# An antibody Fv against a Trm112 family protein

Target, a Trm112 family protein from Chromatiales: MIDRKLVEILRCPVTRQAVTVAPKDRLRELNAAIDAGELCHPDGRKVEAPLETALVTSDGSRIYPVRDGIPIMLADEAIVAAPETAQDA

Starting Fv: VH: EVQLVESGGGLVQPGGSLRLSCAASGFTVSDKVIHWVRQAPGKGLEWVASINPYRGTTYYADSVKGRFTISADTSKNTAYLQMNSLRAEDTAVYYCARLRPPTLKPLMPGFGYWGQGTLVTVSS VL: DIQMTQSPSSLSASVGDRVTITCRASQDISNKLAWYQQKPGKAPKLLIYSASTLQSGVPSRFSGSRSGTDFTLTISSLQPEDFATYYCQQTYGRYPGITFGQGTKVEIK

This is the structural model for those sequences.
Amino acid sequence: MIDRKLVEILRCPVTRQAVTVAPKDRLRELNAAIDAGELCHPDGRKVEAPLETALVTSDGSRIYPVRDGIPIMLADEAIVAAPETAQDA
Amino acid sequence: EVQLVESGGGLVQPGGSLRLSCAASGFTVSDKVIHWVRQAPGKGLEWVASINPYRGTTYYADSVKGRFTISADTSKNTAYLQMNSLRAEDTAVYYCARLRPPTLKPLMPGFGYWGQGTLVTVSS
Amino acid sequence: DIQMTQSPSSLSASVGDRVTITCRASQDISNKLAWYQQKPGKAPKLLIYSASTLQSGVPSRFSGSRSGTDFTLTISSLQPEDFATYYCQQTYGRYPGITFGQGTKVEIK
Repeated sequence: MIDRKLVEILRCPVTRQAVTVAPKDRLRELNAAIDAGELCHPDGRKVEAPLETALVTSDGSRIYPVRDGIPIMLADEAIVAAPETAQDA
Repeated sequence: EVQLVESGGGLVQPGGSLRLSCAASGFTVSDKVIHWVRQAPGKGLEWVASINPYRGTTYYADSVKGRFTISADTSKNTAYLQMNSLRAEDTAVYYCARLRPPTLKPLMPGFGYWGQGTLVTVSS
Repeated sequence: DIQMTQSPSSLSASVGDRVTITCRASQDISNKLAWYQQKPGKAPKLLIYSASTLQSGVPSRFSGSRSGTDFTLTISSLQPEDFATYYCQQTYGRYPGITFGQGTKVEIK
């Protein structure tokens, strides 16, 4: 489990927003969307692995994985929603 | 625009087989989870099967497991429900459905896209 | 599985009436609930998701609310086109956990 005091000082590397630990319900939703192939990194790569935990920016626009207790606070490892692939949708 | 169109319903005897089609337009069927939901006459909605083409996985309700097979054909942009060993209790309108586009809020919205349905009647 | 219990099973109301329909989840599902309208011979139409978020194109007379595991769909002033059956669906689970309420038929007097 990630230290709450550490989370208080972490900032998004792109927007400098504060981050919070995703609640269990939010994490379950994230993992369902990952399983469905509906989440991407900023470069368009699909997110492949399920999350054990994650950090969410204050506006909810970016999510960062925590792997083996280590926050992956890298801009290219952020998780964003995939662009809609339907025509004009 | 996203559209789903079911076809292949009809009258079939118990023990028979039928294949339903869900033709998709406005998106690539291999990019989205496709669901089949059925509704028996005068009854409510029951989820039947789903295909997750990203993971290559399929899921079935217990009531149809071992008898129904869901699949997709990317070249025709169509999902299928192969129904074997049909029983009277399988009589229903069968809908294909897809979630509305997720965002990071909300990630798990409801089914925003439905076809018009196709009737399957299983009767002697 | 998460069971969704709707009430009432049917109701009759006049144009202009305020109508409420309830749905109870068998466990905590957060705000993960959708409401659908289904008219005779038609596919269900998504009205509300996340308990209270109105789907685009749905009239503002429809609203949703949550209190714990109890969810309410409200039609503030019933219109003739609102004759339909309404279903809730929990969106907390996924396949093979997708479940719907049994439905509430709204009849116009």

The site centered on the target's helical stretch from D25 to A36, flanked by loops bearing E38, L39, K46 and E48 and a hydrophobic patch around I63 and V80. Numbering runs sequentially along each chain, not by an antibody convention. All structures and binding effects came from computation, not measurement.

## The target helix and its flanks

The first design swapped L to R at VH position 107, in CDR-H3, and was predicted to be deleterious. Leucine had rested against target E29, L30 and L39. Arginine could not be modelled reliably in the complex; its charge probably suited the two target leucines poorly.

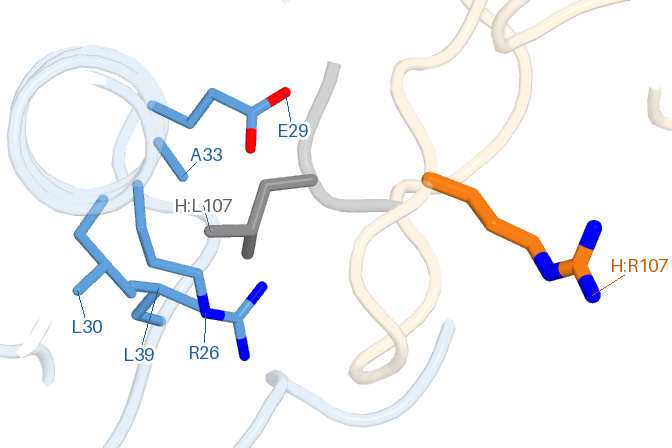
VH L to R at 107, overlaid on the earlier pose near target E29, L30 and L39, with the old side chain gray, the new orange and the target blue. Here and below, any dashes link polar atoms that lie close in one sampled model; some don't hold up in repeat predictions, and the text doesn't count them.

Swapping F to K at VH position 27 and S to R at VL position 30 was also predicted to be deleterious. The phenylalanine had made no consistent contact, while the serine had hydrogen-bonded to target D25. Arginine might have paired with that acid, but no dependable complex emerged.

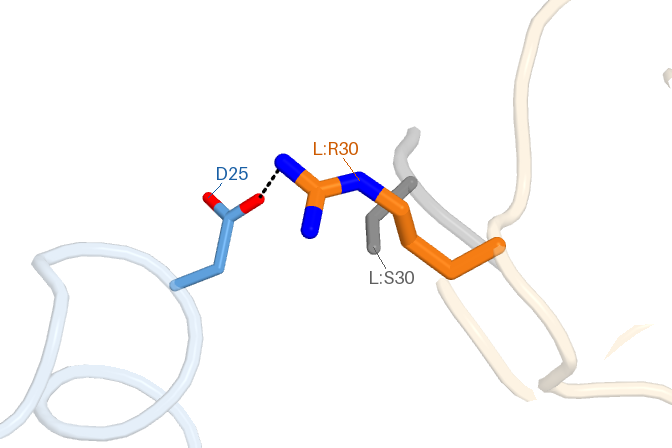
VL S to R at 30, beside target D25.

Three VH swaps followed: K to I at position 105, L to I at 107 and M to H at 108. The prediction was deleterious. VH K105 had only grazed target R26, whereas VH L107 and M108 had lain along the helix. The new binding arrangement was uncertain, leaving the cause open.

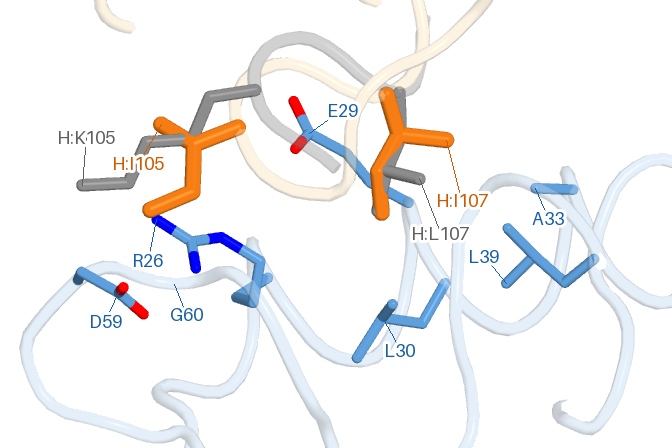
VH K to I at 105 and L to I at 107, near target R26, E29, L30 and L39.

Alone, R to L at VH position 98 was predicted to be deleterious. Arginine had formed a salt bridge with target E84, which leucine cannot do. That loss was a plausible cause, although the variant's placement remained unresolved.

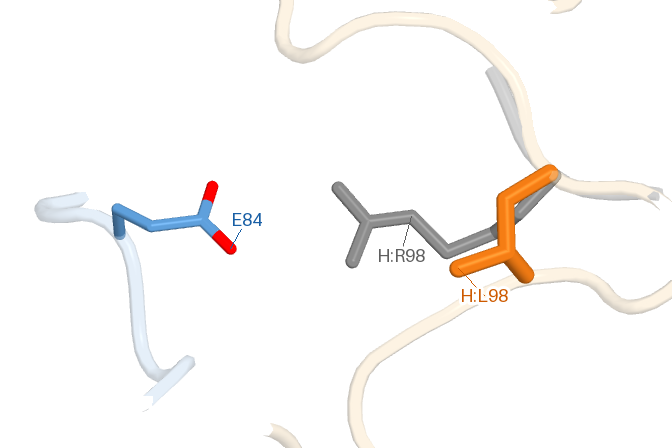
VH R to L at 98, overlaid on the earlier pose beside target E84.

Combining L to M at VH position 104 with G to R at VL position 93 was predicted to be beneficial, and this design became the current lead. Methionine kept the backbone hydrogen bond to target R26 and contacts with S61, I63 and V80, exchanging R62 for A81. Its flexible chain may have fitted this patch better. VL position 93 made no lasting contact either way, but its share could not be separated.

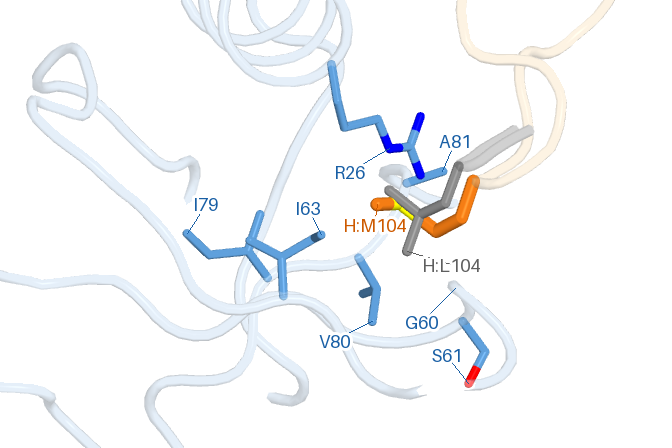
VH L to M at 104, among target R26, S61, I63, V80 and A81.

## CDR-H2 and target D35

In VH, G to A at position 26 with R to Q at 55 was predicted to be deleterious. Arginine had formed a salt bridge with target D35 and hydrogen bonds to the target backbone at I34, D35 and E48. Shorter, uncharged glutamine held only D35, without the bridge. Alanine also lost glycine's backbone bond to target Q87.

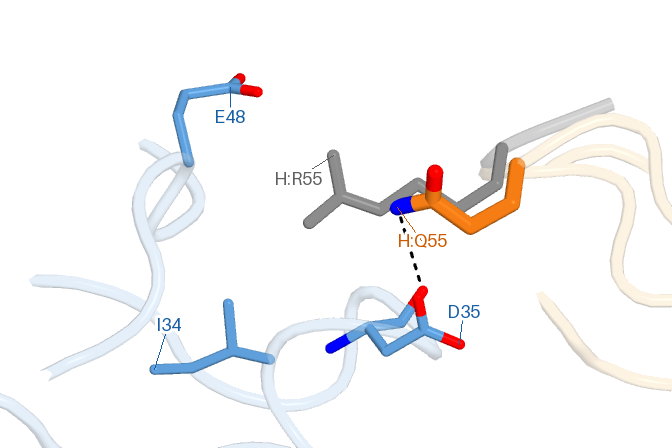
VH R to Q at 55, with target I34, D35 and E48.

A strongly deleterious effect was predicted for Y to L at VH position 54 with R to P at 55. Tyrosine had covered target A36, G37 and K46. No credible complex was obtained, perhaps because proline cannot donate arginine's hydrogen bonds and constrains the loop.

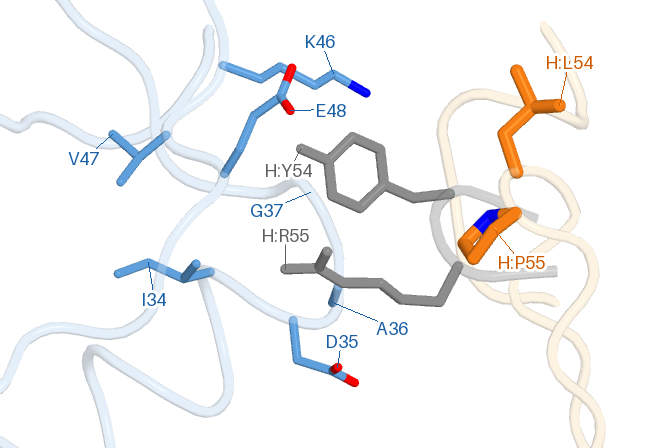
VH Y to L at 54 and R to P at 55, overlaid on the earlier pose near target D35, G37, K46 and E48.

The next design swapped R to F at VH position 55, R to P at 98 and L to N at 107, and was likewise predicted to be strongly deleterious. It removed the charges paired with target D35 and E84 and made the side chain facing target L30 polar. Its binding mode could not be established.

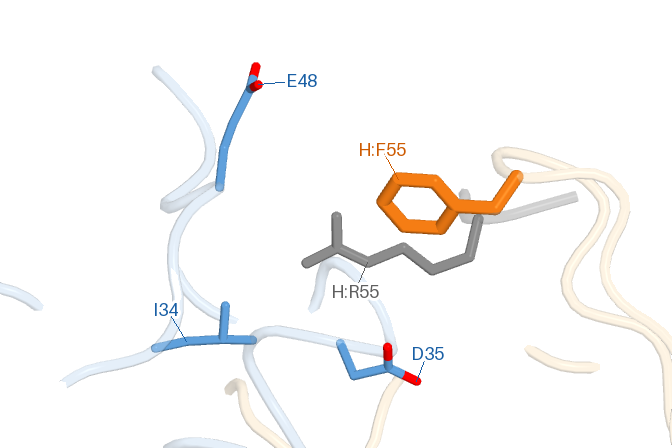
VH R to F at 55, overlaid on the earlier pose near target I34, D35 and E48.

## CDR-L3 and the surface around target E38

Together, F to Y at VH position 27 and R to G at VL position 94 were predicted to be neutral, so the current lead stayed. Both aromatic residues merely brushed the target. Glycine gave up a salt bridge that arginine had by then formed with target E38, while VH L107 gained contact with target A33 and a backbone bond to E29, possibly compensating.

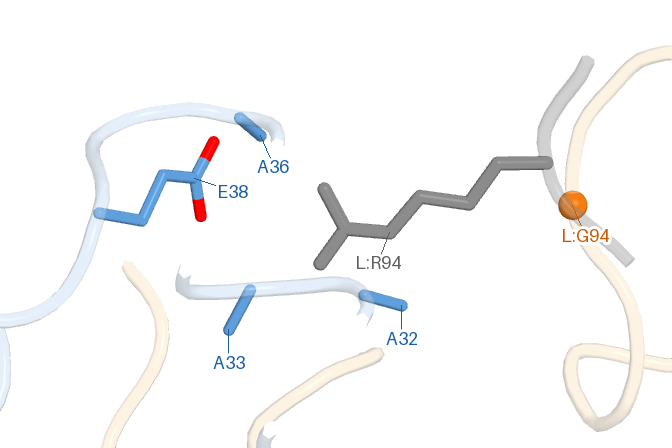
VL R to G at 94, near target A32, A36 and E38.

Swapping R to Y at VH position 98, Y to R at VL 92 and R to L at VL 94 gave a deleterious prediction. VL Y92 had hydrogen-bonded to target D25 and R28; arginine instead brought positive charge near R28, probably repelling it. The bridges to target E84 and E38 vanished, and although VH Y98 bonded to E38, the Fv shifted and CDR-H2 lost hydrogen bonds.

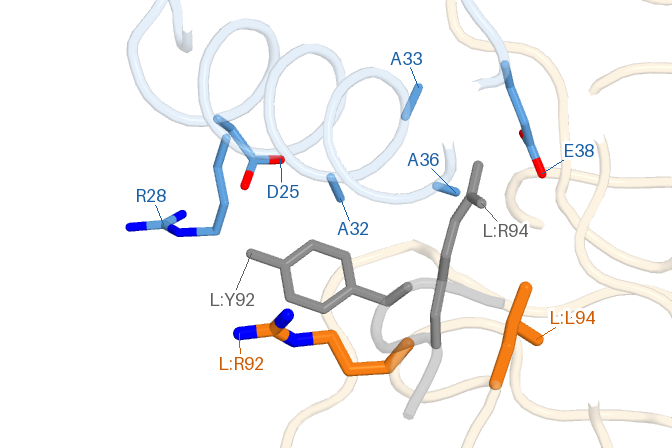
VL Y to R at 92 and R to L at 94, with target D25, R28 and E38.

By itself, L to W at VH position 107 was predicted to be strongly deleterious. No trustworthy arrangement replaced leucine's contacts with target E29 and L30. Tryptophan is also hydrophobic, so its bulk was the likelier problem.

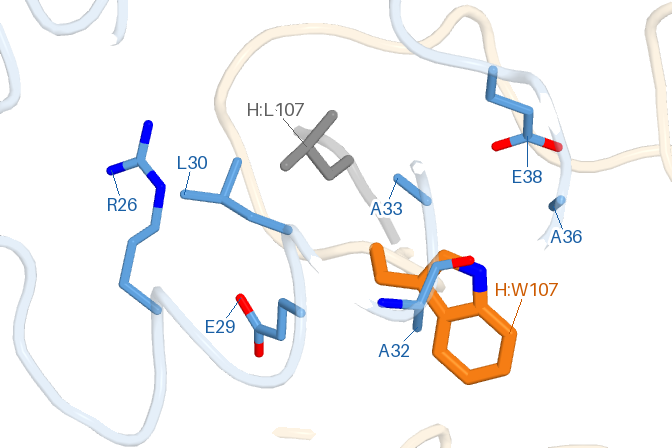
VH L to W at 107, near target E29, L30 and A33.

A design with V to M at VH position 33, P to D at VH 106 and R to P at VL 94 was predicted to be beneficial and became the current lead. Methionine settled against target A36, which valine had scarcely reached. Neither the new aspartate nor the new proline engaged the target consistently, and VH K32 took over the bridge to target E38. No single swap could be credited.

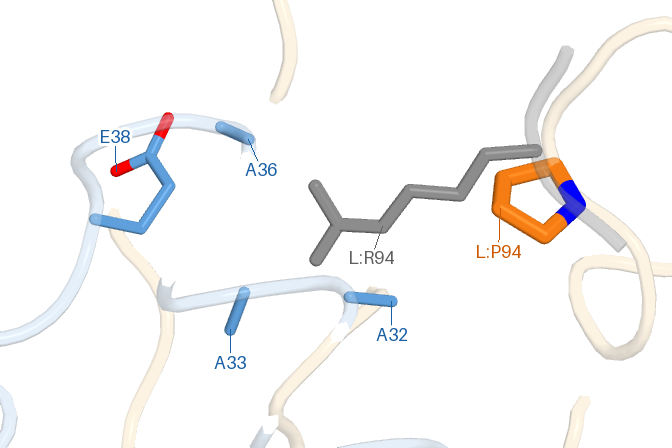
VL R to P at 94, near target A32, A36 and E38.

## The target's alanines and adjoining loops

For Y to W at VH position 54 with K to F at VL 32, the prediction was deleterious. Tryptophan lay against target G37, K46 and E48 but lacked tyrosine's hydrogen bond to E48. Phenylalanine touched target E29 without lysine's salt bridge. Nonpolar contact apparently did not make up for these polar pairings.

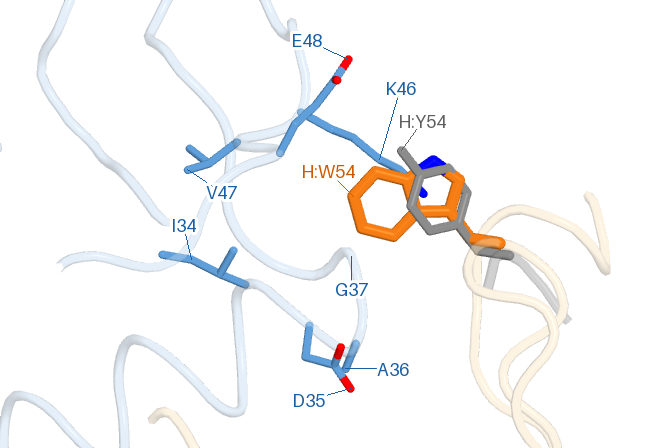
VH Y to W at 54, with target G37, K46 and E48.

The single swap of M to L at VH position 108 was predicted to be beneficial, giving a new current lead. Methionine no longer held any consistent contact, whereas leucine nestled against target A32 and A33, and VH L107 gained a backbone bond to target E29. A compact, branched side chain seemed to suit the alanines, even though VH D106 now sat near the similarly charged target E29.

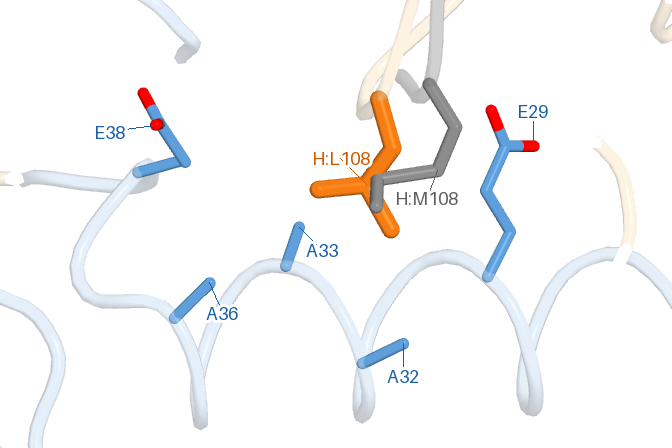
VH M to L at 108, beside target A32 and A33.

In VH, M to I at position 33, N to Y at 52 and L to I at 107 were jointly predicted to be deleterious. VH I33 added a backbone bond to target A36, but VH Y52 lost asparagine's bond to the target D35 backbone. VH I107 kept leucine's nonpolar contacts without its bond to target E29. These losses, with others at target I34 and K46, may have outweighed the gains.

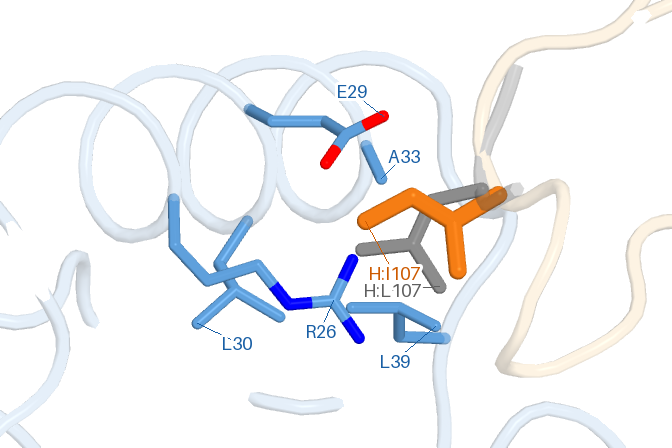
VH L to I at 107, among target E29, L30, A33 and L39.

## The interface as a whole

The best design carried VH M33, M104, D106 and L108 with VL R93 and P94. It was predicted to bind far better than the starting Fv, with a confidently modelled interface.

Final Fv: VH: EVQLVESGGGLVQPGGSLRLSCAASGFTVSDKMIHWVRQAPGKGLEWVASINPYRGTTYYADSVKGRFTISADTSKNTAYLQMNSLRAEDTAVYYCARLRPPTMKDLLPGFGYWGQGTLVTVSS VL: DIQMTQSPSSLSASVGDRVTITCRASQDISNKLAWYQQKPGKAPKLLIYSASTLQSGVPSRFSGSRSGTDFTLTISSLQPEDFATYYCQQTYRPYPGITFGQGTKVEIK

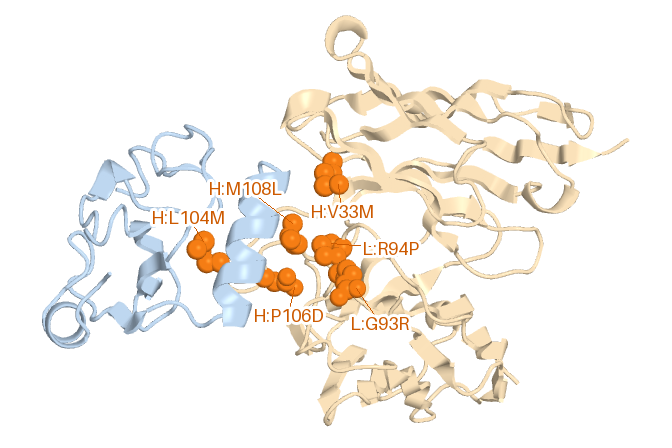
The final complex, with the target pale blue, the Fv pale orange and side chains differing from the start as orange spheres.

The predictions favored medium-sized hydrophobic side chains in CDR-H3: leucine at VH 107 against target L30, A33 and L39, and at VH 108 against A32 and A33. Methionines at VH 104, facing target I63 and V80, and VH 33, facing A36, fitted too, though neither was tested alone.

Around this core, they favored polar partners: VH R55 and N52 for target D35, VH D31 and Y54 for K46, VH K32 for E38, VL K32 for E29, and VL Y92 for D25 and R28. VH R98 appeared worth keeping, although its bridge to target E84 was absent from the final model. The predictions argued against arginine or tryptophan at VH 107 and, less directly, against replacing VH R55 or placing positive charge beside target R28.